Interviewer: The target is the nickel import system ATP-binding protein NikD from Thermodesulfobacteriota.

Target sequence: MLEIHNLSISFQRNRASFDRETLSVVSDISLSVQPGEIVALIGASGAGKSLVAHALLGLLPANATMSGEFIFKGKRLSPAGIQELRGREIALIPQSVTHLNPLTRVGKQVYRSARLSGRCADTAHTSCDRTFARYQLADTVKSMYPFQISRGMARRVLTATATAGNANLIIADEPTTGLDPEVSEQSLAHLKELATQGKGVVLITHDLENGVQIADTLVVLYEGMTVEITPARALEENDLIMHPYTRSLWQALPRNGFMSLPPTPSSSTLNRNGCLFAERCPQARPGCRQSAPSLRRVNHKLVRCNHVAG

Starting binder: MTYEEELRQAMAENRQMLENGIPVDQLWIQLSYDRLQHILDYGPEDPNDELSADEIRDFRRFLEQYL

The two are predicted to dock like this:
Amino acid sequence: MLEIHNLSISFQRNRASFDRETLSVVSDISLSVQPGEIVALIGASGAGKSLVAHALLGLLPANATMSGEFIFKGKRLSPAGIQELRGREIALIPQSVTHLNPLTRVGKQVYRSARLSGRCADTAHTSCDRTFARYQLADTVKSMYPFQISRGMARRVLTATATAGNANLIIADEPTTGLDPEVSEQSLAHLKELATQGKGVVLITHDLENGVQIADTLVVLYEGMTVEITPARALEENDLIMHPYTRSLWQALPRNGFMSLPPTPSSSTLNRNGCLFAERCPQARPGCRQSAPSLRRVNHKLVRCNHVAG
Amino acid sequence: MTYEEELRQAMAENRQMLENGIPVDQLWIQLSYDRLQHILDYGPEDPNDELSADEIRDFRRFLEQYL
């Protein structure tokens, strides 16, 4: 359904003394999503997850430069082609309730999303009704403005706007952040249901446990770069083959012994000529700082480490 | 209903609710204030929109009481 090959994103900014600086934020990100598959994009805050989401939706700012390939349903997409898919084939469940229009009734926003996806008026009304019921939003809520509903209700309206239409690919950006455990589980269950209907789902989250719980495939980011692409089941089966960063995230969970990483040095210089994780890696070797690893196949996963498996 | 008719109705209804003392999260007041400025800066999406910039500015001044 969706393939991203070697996505890189950089920004241009002016420096004093006539220098122009290119700030590389995302380097060599690859992922794929099949119909009915949930792919979790895992990374810490600031790891470039939001930029990947914005690239998928054609929302990068004008000073950004993007390279790599987007292939959707077997067709390579231009930036304009990506924009044409937004709201029709690709829908976003955004993290922030600020994506709701405060000057429009929430029922109308959901209905409009269904219409823009290509539904006729009768089908859009029916879809709006069904979607409100599915997310436990009373019919009377349709006539309310965002300031008349709770933030929890507003988040469910956001989910309704993304799912009332005909999108085949759903991007969920941090859908559980700030929710209590019961509401978080319901949100994850809604994503699982969309996948069982044949939709592709990209779950963007910093929470590895949520990713392992519902995703088929994990894509782990470190400092804007893909370090591992693995079946989620491999982590639950305690696969011995993991990128050291992925292993440390997995081991940091309370149920797995709660082990934390060493802190990042106060100087935030990344060695782009070597493994980006080398300064924090407990298994670093001298060669890790001298040569940048590629994303290589090891069994049924891809790992950006030359030393995993032996 | 047209975009300008909906926006005018929203502004009137939101004014009424605030004047009646309905509690509102200031987040939504700030977002309304900023969205109306965006409309002033870039115009409505529909070129046939008859919405007055003065109506928008008047409502933005009203919202300032709550920021």

Designer: All structures and binding effects here are computed estimates, and none has been tested by experiment.

Interviewer: The first variant is D25→A. What does the binder's D25 touch, and what happens without it?

Designer: It sits in the loop between the first two helices and forms a salt bridge with the target's R151. The mutation brings a large predicted loss, and the binder has no reliable placement. Alanine cannot pair with arginine, so that charge pair probably helps anchor the loop.

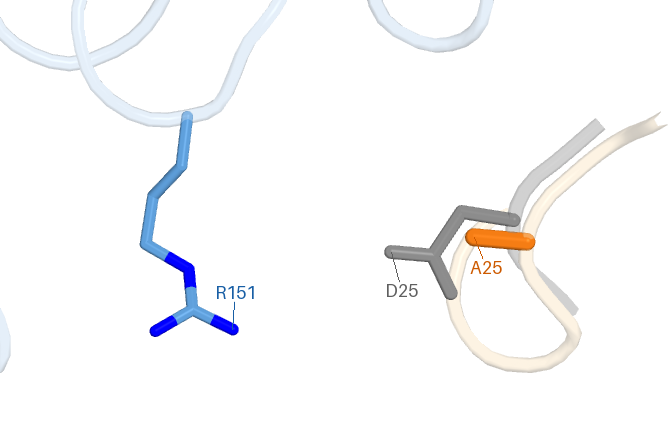
D25→A beside the target's R151, with the old side chain in gray, the new one in orange and target residues in blue. These views use one predicted model apiece and draw its polar contacts as dashes; only those that persist from model to model count as bonds in the text.

Interviewer: What about Q9→D + R35→S?

Designer: Q9, in helix 1, only grazes the target's R105 and Y145. R35, in helix 2, lies against the target's N101 and hydrogen-bonds to it. The pair gives a large predicted loss, with no dependable pose. Serine may be too short to reach N101, and aspartate is poor at sustaining a helix, but their effects cannot be separated.

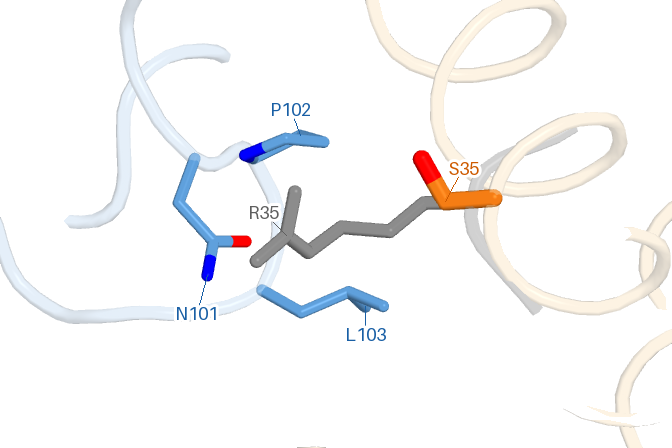
R35→S, overlaid on the earlier pose, with the target's N101, P102 and L103.

Interviewer: And R35→Y by itself?

Designer: This replaces the same partner of N101, and the result is a predicted loss. The binding arrangement is uncertain, so there are no new contacts to interpret. Perhaps a rigid ring cannot stand in for flexible arginine in this setting.

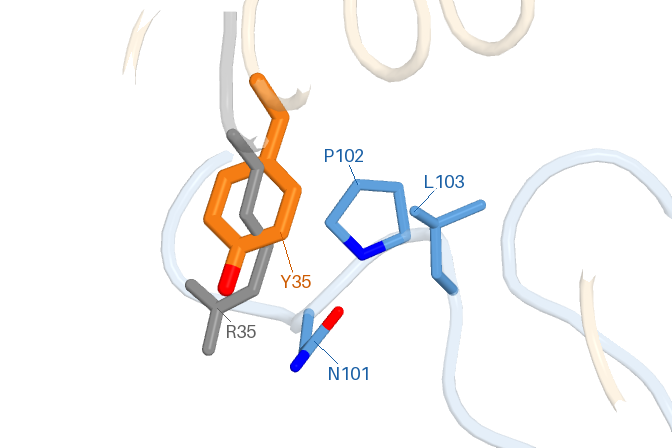
R35→Y near the target's N101, P102 and L103.

Interviewer: How does A10→L fare?

Designer: A10, in helix 1, nestles against the target's L103 and Y145. Leucine causes a large predicted loss and leaves the pose unresolved. Although it suits hydrophobic neighbors chemically, it probably needs more room than they allow.

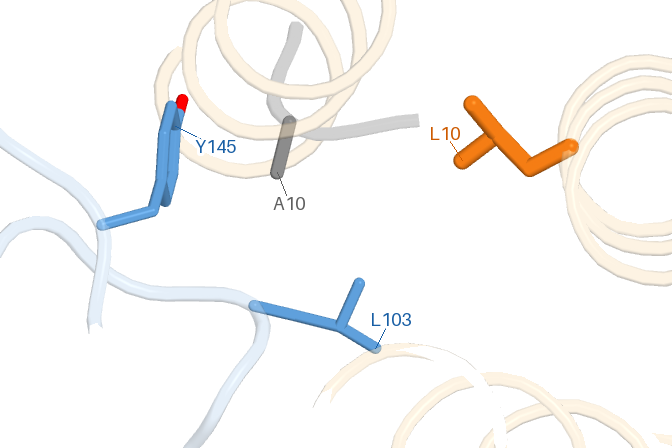
A10→L, overlaid on the earlier pose, with the target's L103 and Y145.

Interviewer: What does N14→Y do?

Designer: N14, a turn further along helix 1, rests on the target's F147. Here there is a large predicted gain. Tyrosine keeps that contact and also reaches the target's L103, although the binder's E13 loses its salt bridge to R105. An aromatic ring likely covers this hydrophobic patch better than a small polar amide. This variant becomes the baseline.

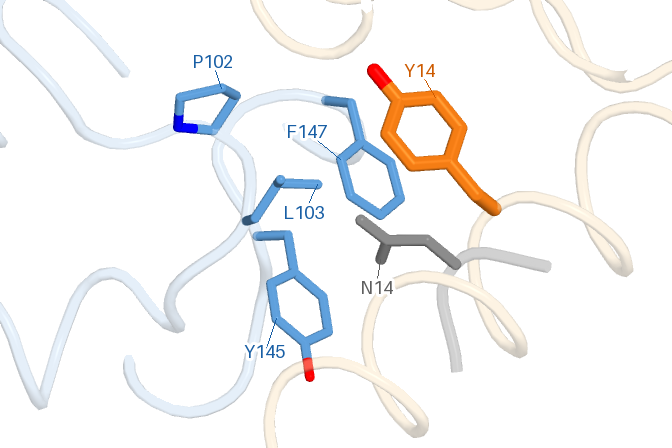
N14→Y among the target's P102, L103, Y145 and F147.

Interviewer: On that baseline, what comes of L31→S + R35→Y?

Designer: Both lie in helix 2, where L31 contacts the target's T98 and P102, and R35 bonds to N101. Together they yield a predicted gain, and both carry forward. Serine still touches T98 and P102, while tyrosine keeps a hydrogen bond to N101 and spreads across P102 and L103. The binder's E13 regains its salt bridge with R105, and its E45 forms one with the target's R112.

R35→Y alone was a predicted loss in the starting design, so context seems to matter. Serine may make room for the ring, or Y14 may steady the pose. Neither mutation can take the credit alone.

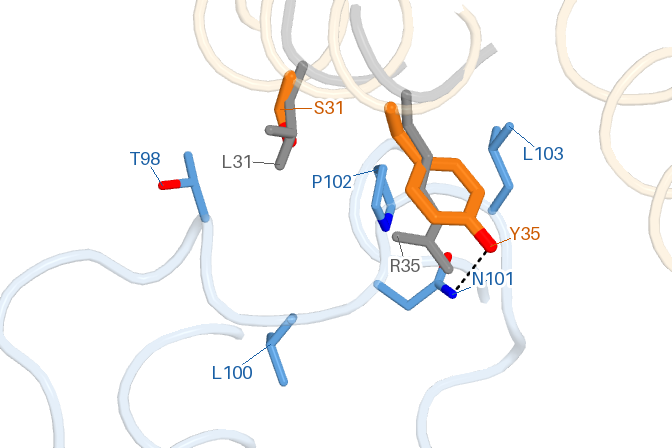
L31→S + R35→Y with the target's T98, L100, N101, P102 and L103.

Interviewer: What about L51→Y?

Designer: L51 is in a binder loop and has no persistent contact with the target. The variant shows a predicted gain and becomes the baseline. Tyrosine has no lasting contact either, so the interface does not explain the result.

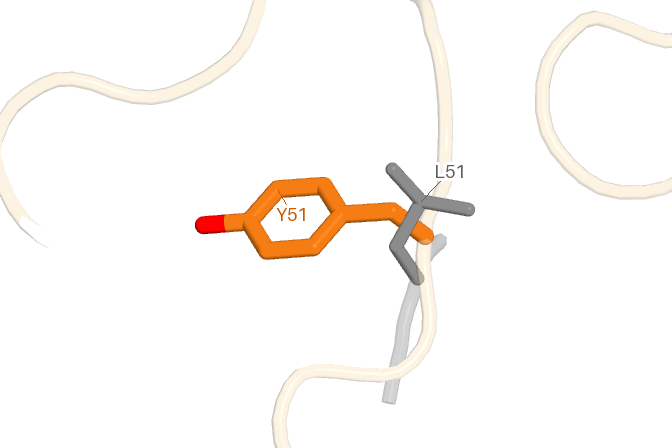
L51→Y, with no target residue near enough to draw.

Interviewer: How does Y14→W + L36→K turn out?

Designer: Y14 lies on the target's L103 and F147, and L36, in helix 2, also leans on L103. A large predicted loss follows, with no trustworthy pose. Tryptophan may be too bulky, or lysine may put a charge against a hydrophobic surface. Either or both could be responsible.

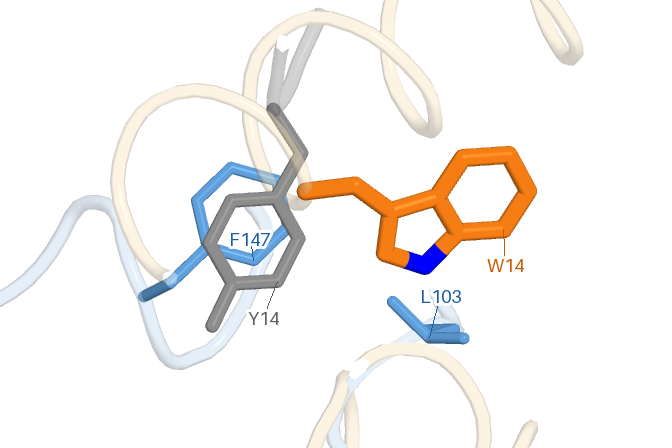
Y14→W, overlaid on the earlier pose, with the target's L103 and F147.

Interviewer: And Y14→R?

Designer: Replacing the ring that spans L103 and F147 produces a large predicted loss. The binder finds no clear placement. Arginine has length, but its charged tip is probably a poor match for this nonpolar patch.

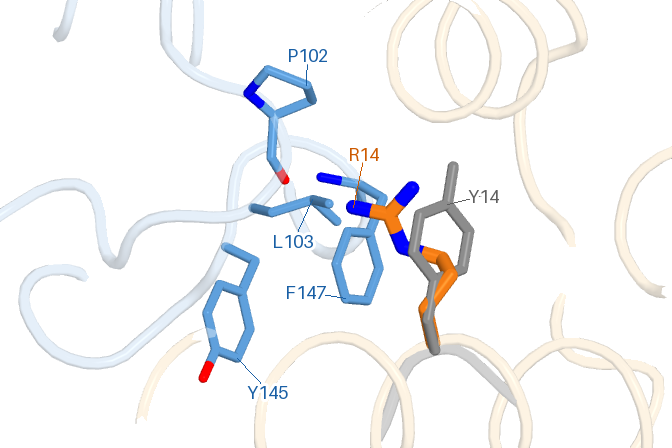
Y14→R, overlaid on the earlier pose, with the target's P102, L103, Y145 and F147.

Interviewer: What happens with L36→E?

Designer: This removes the leucine resting on the target's L103, and the predicted loss is large. Glutamate makes no stable contact, and the binder shifts. Its F59 now meets P102 and L103, its E13 leaves R105 and Y145 for F147, and its M17 loses Q148. The original arrangement seems to need a hydrophobic side chain at 36.

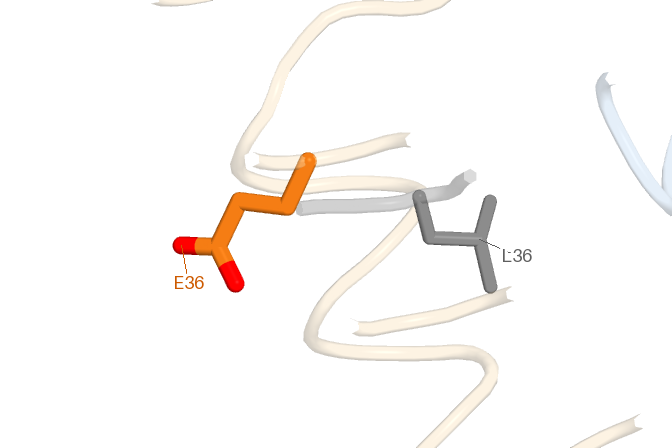
L36→E, with the old binder overlaid on the new pose and no target residue near enough to draw.

Interviewer: What of E6→L + Y14→R?

Designer: E6, in helix 1, forms a salt bridge with the target's K108, while Y14 covers L103 and F147. The outcome is a large predicted loss, without a credible pose. Leucine cannot make the charge pair, but Y14→R alone already carries a large predicted loss, so this says little about position 6.

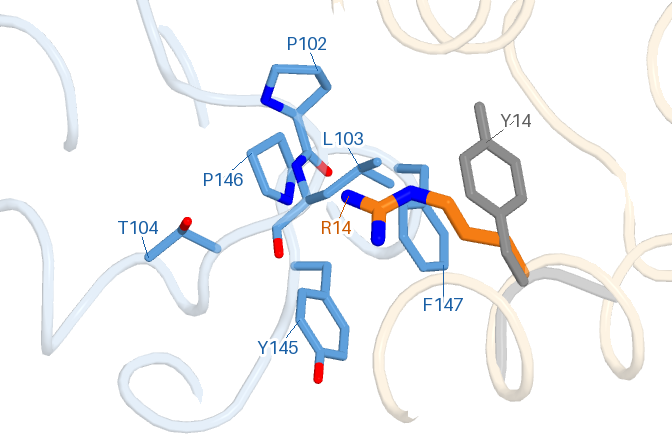
Y14→R, overlaid on the earlier pose, with the target's P102, L103, T104, Y145, P146 and F147.

Interviewer: How about Q9→M?

Designer: In the current baseline, Q9 hydrogen-bonds to the target's R105. Predicted binding is essentially unchanged, so the baseline keeps glutamine. Methionine only brushes R105 and Y145, which suggests the hydrogen bond contributes little.

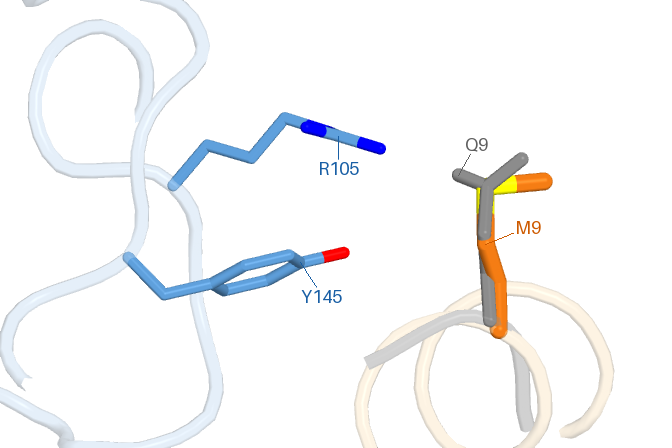
Q9→M beside the target's R105 and Y145.

Interviewer: And Q9→P?

Designer: The same bond to R105 is at stake, and this time there is a predicted loss. Proline just skims Y145, while the binder's S31 picks up contact with P102. Since methionine gives up the bond at no apparent cost, the likelier cause is proline disturbing helix 1.

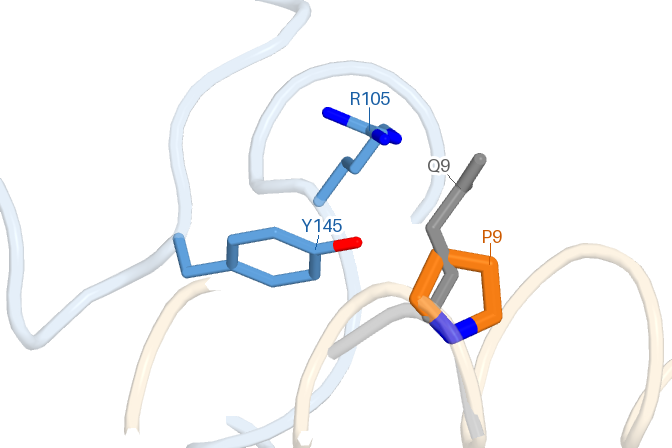
Q9→P beside the target's R105 and Y145.

Interviewer: What does E6→Y do?

Designer: It replaces the glutamate paired with the target's K108, for a predicted loss. Tyrosine lies against T104 and K108 and hydrogen-bonds to the backbone of R105. Those contacts apparently do not make up for the salt bridge.

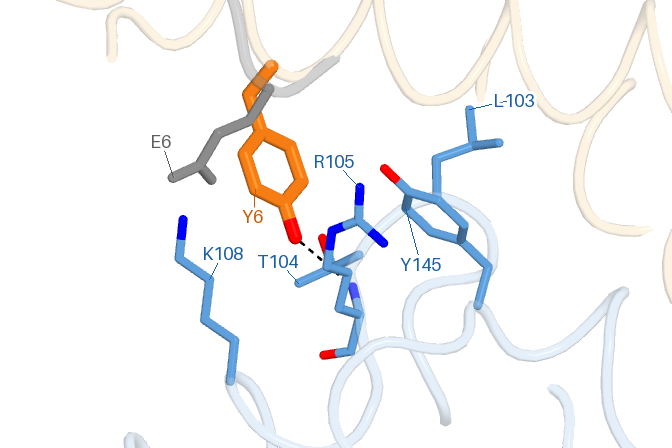
E6→Y among the target's L103, T104, R105, K108 and Y145.

Interviewer: And S31→Y?

Designer: In this baseline, S31 rests against the target's T98. There is no appreciable predicted gain or loss, and serine stays. Tyrosine contacts T98 and P102 and hydrogen-bonds to the backbone of T98 and L100, but the binder's W28 loses touch with T98. The additions may simply offset that change.

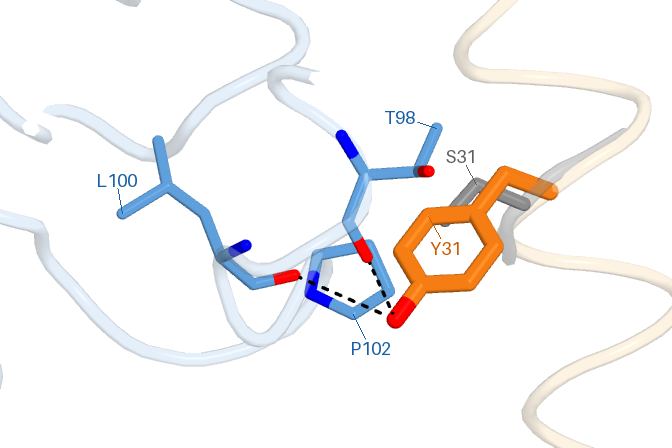
S31→Y with the target's T98, L100 and P102.

Interviewer: Which design is best overall?

Designer: The one carrying N14→Y + L31→S + R35→Y + L51→Y. It shows a large predicted gain over the start, and its interface is modeled with confidence.

Final binder: MTYEEELRQAMAEYRQMLENGIPVDQLWIQSSYDYLQHILDYGPEDPNDEYSADEIRDFRRFLEQYL

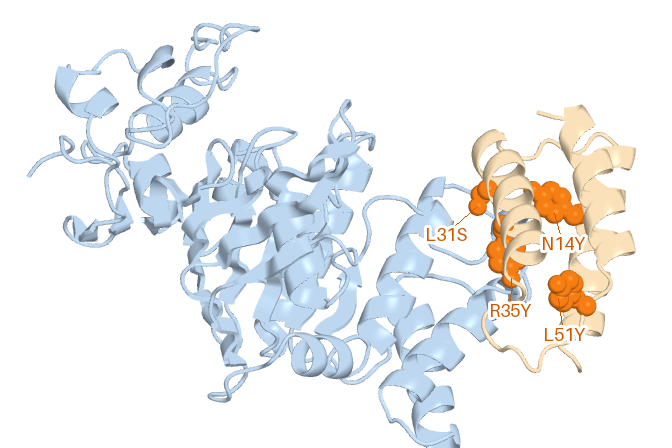
The final complex, with the target in pale blue, the binder in pale orange and side chains that differ from the start as orange spheres.

Interviewer: What does this target want from a binder?

Designer: The predictions favor close hydrophobic cover of the target's L103 and F147, using tyrosine at binder position 14, a small alanine at 10 and leucine at 36. Tyrosine at 35 bonds to N101 and covers P102 and L103, though it is favored only in designs that also have Y14 and S31. The binder's W28 lies across V97, T98, L100, P102, P146 and F147, with L7, M17 and L27 adding packing, but no variant tests these positions.

Around that core, the predictions favor acidic side chains facing the target's basic ones, especially D25 with R151 and E6 with K108. E13 with R105 and E45 with R112 fit the same pattern. Positions 9 and 31 allow some variety, and the preference for tyrosine at 51 is unexplained. The changes to avoid are added bulk at 10, charge at 14 or 36, proline within helix 1, and removing the acids at 6 and 25.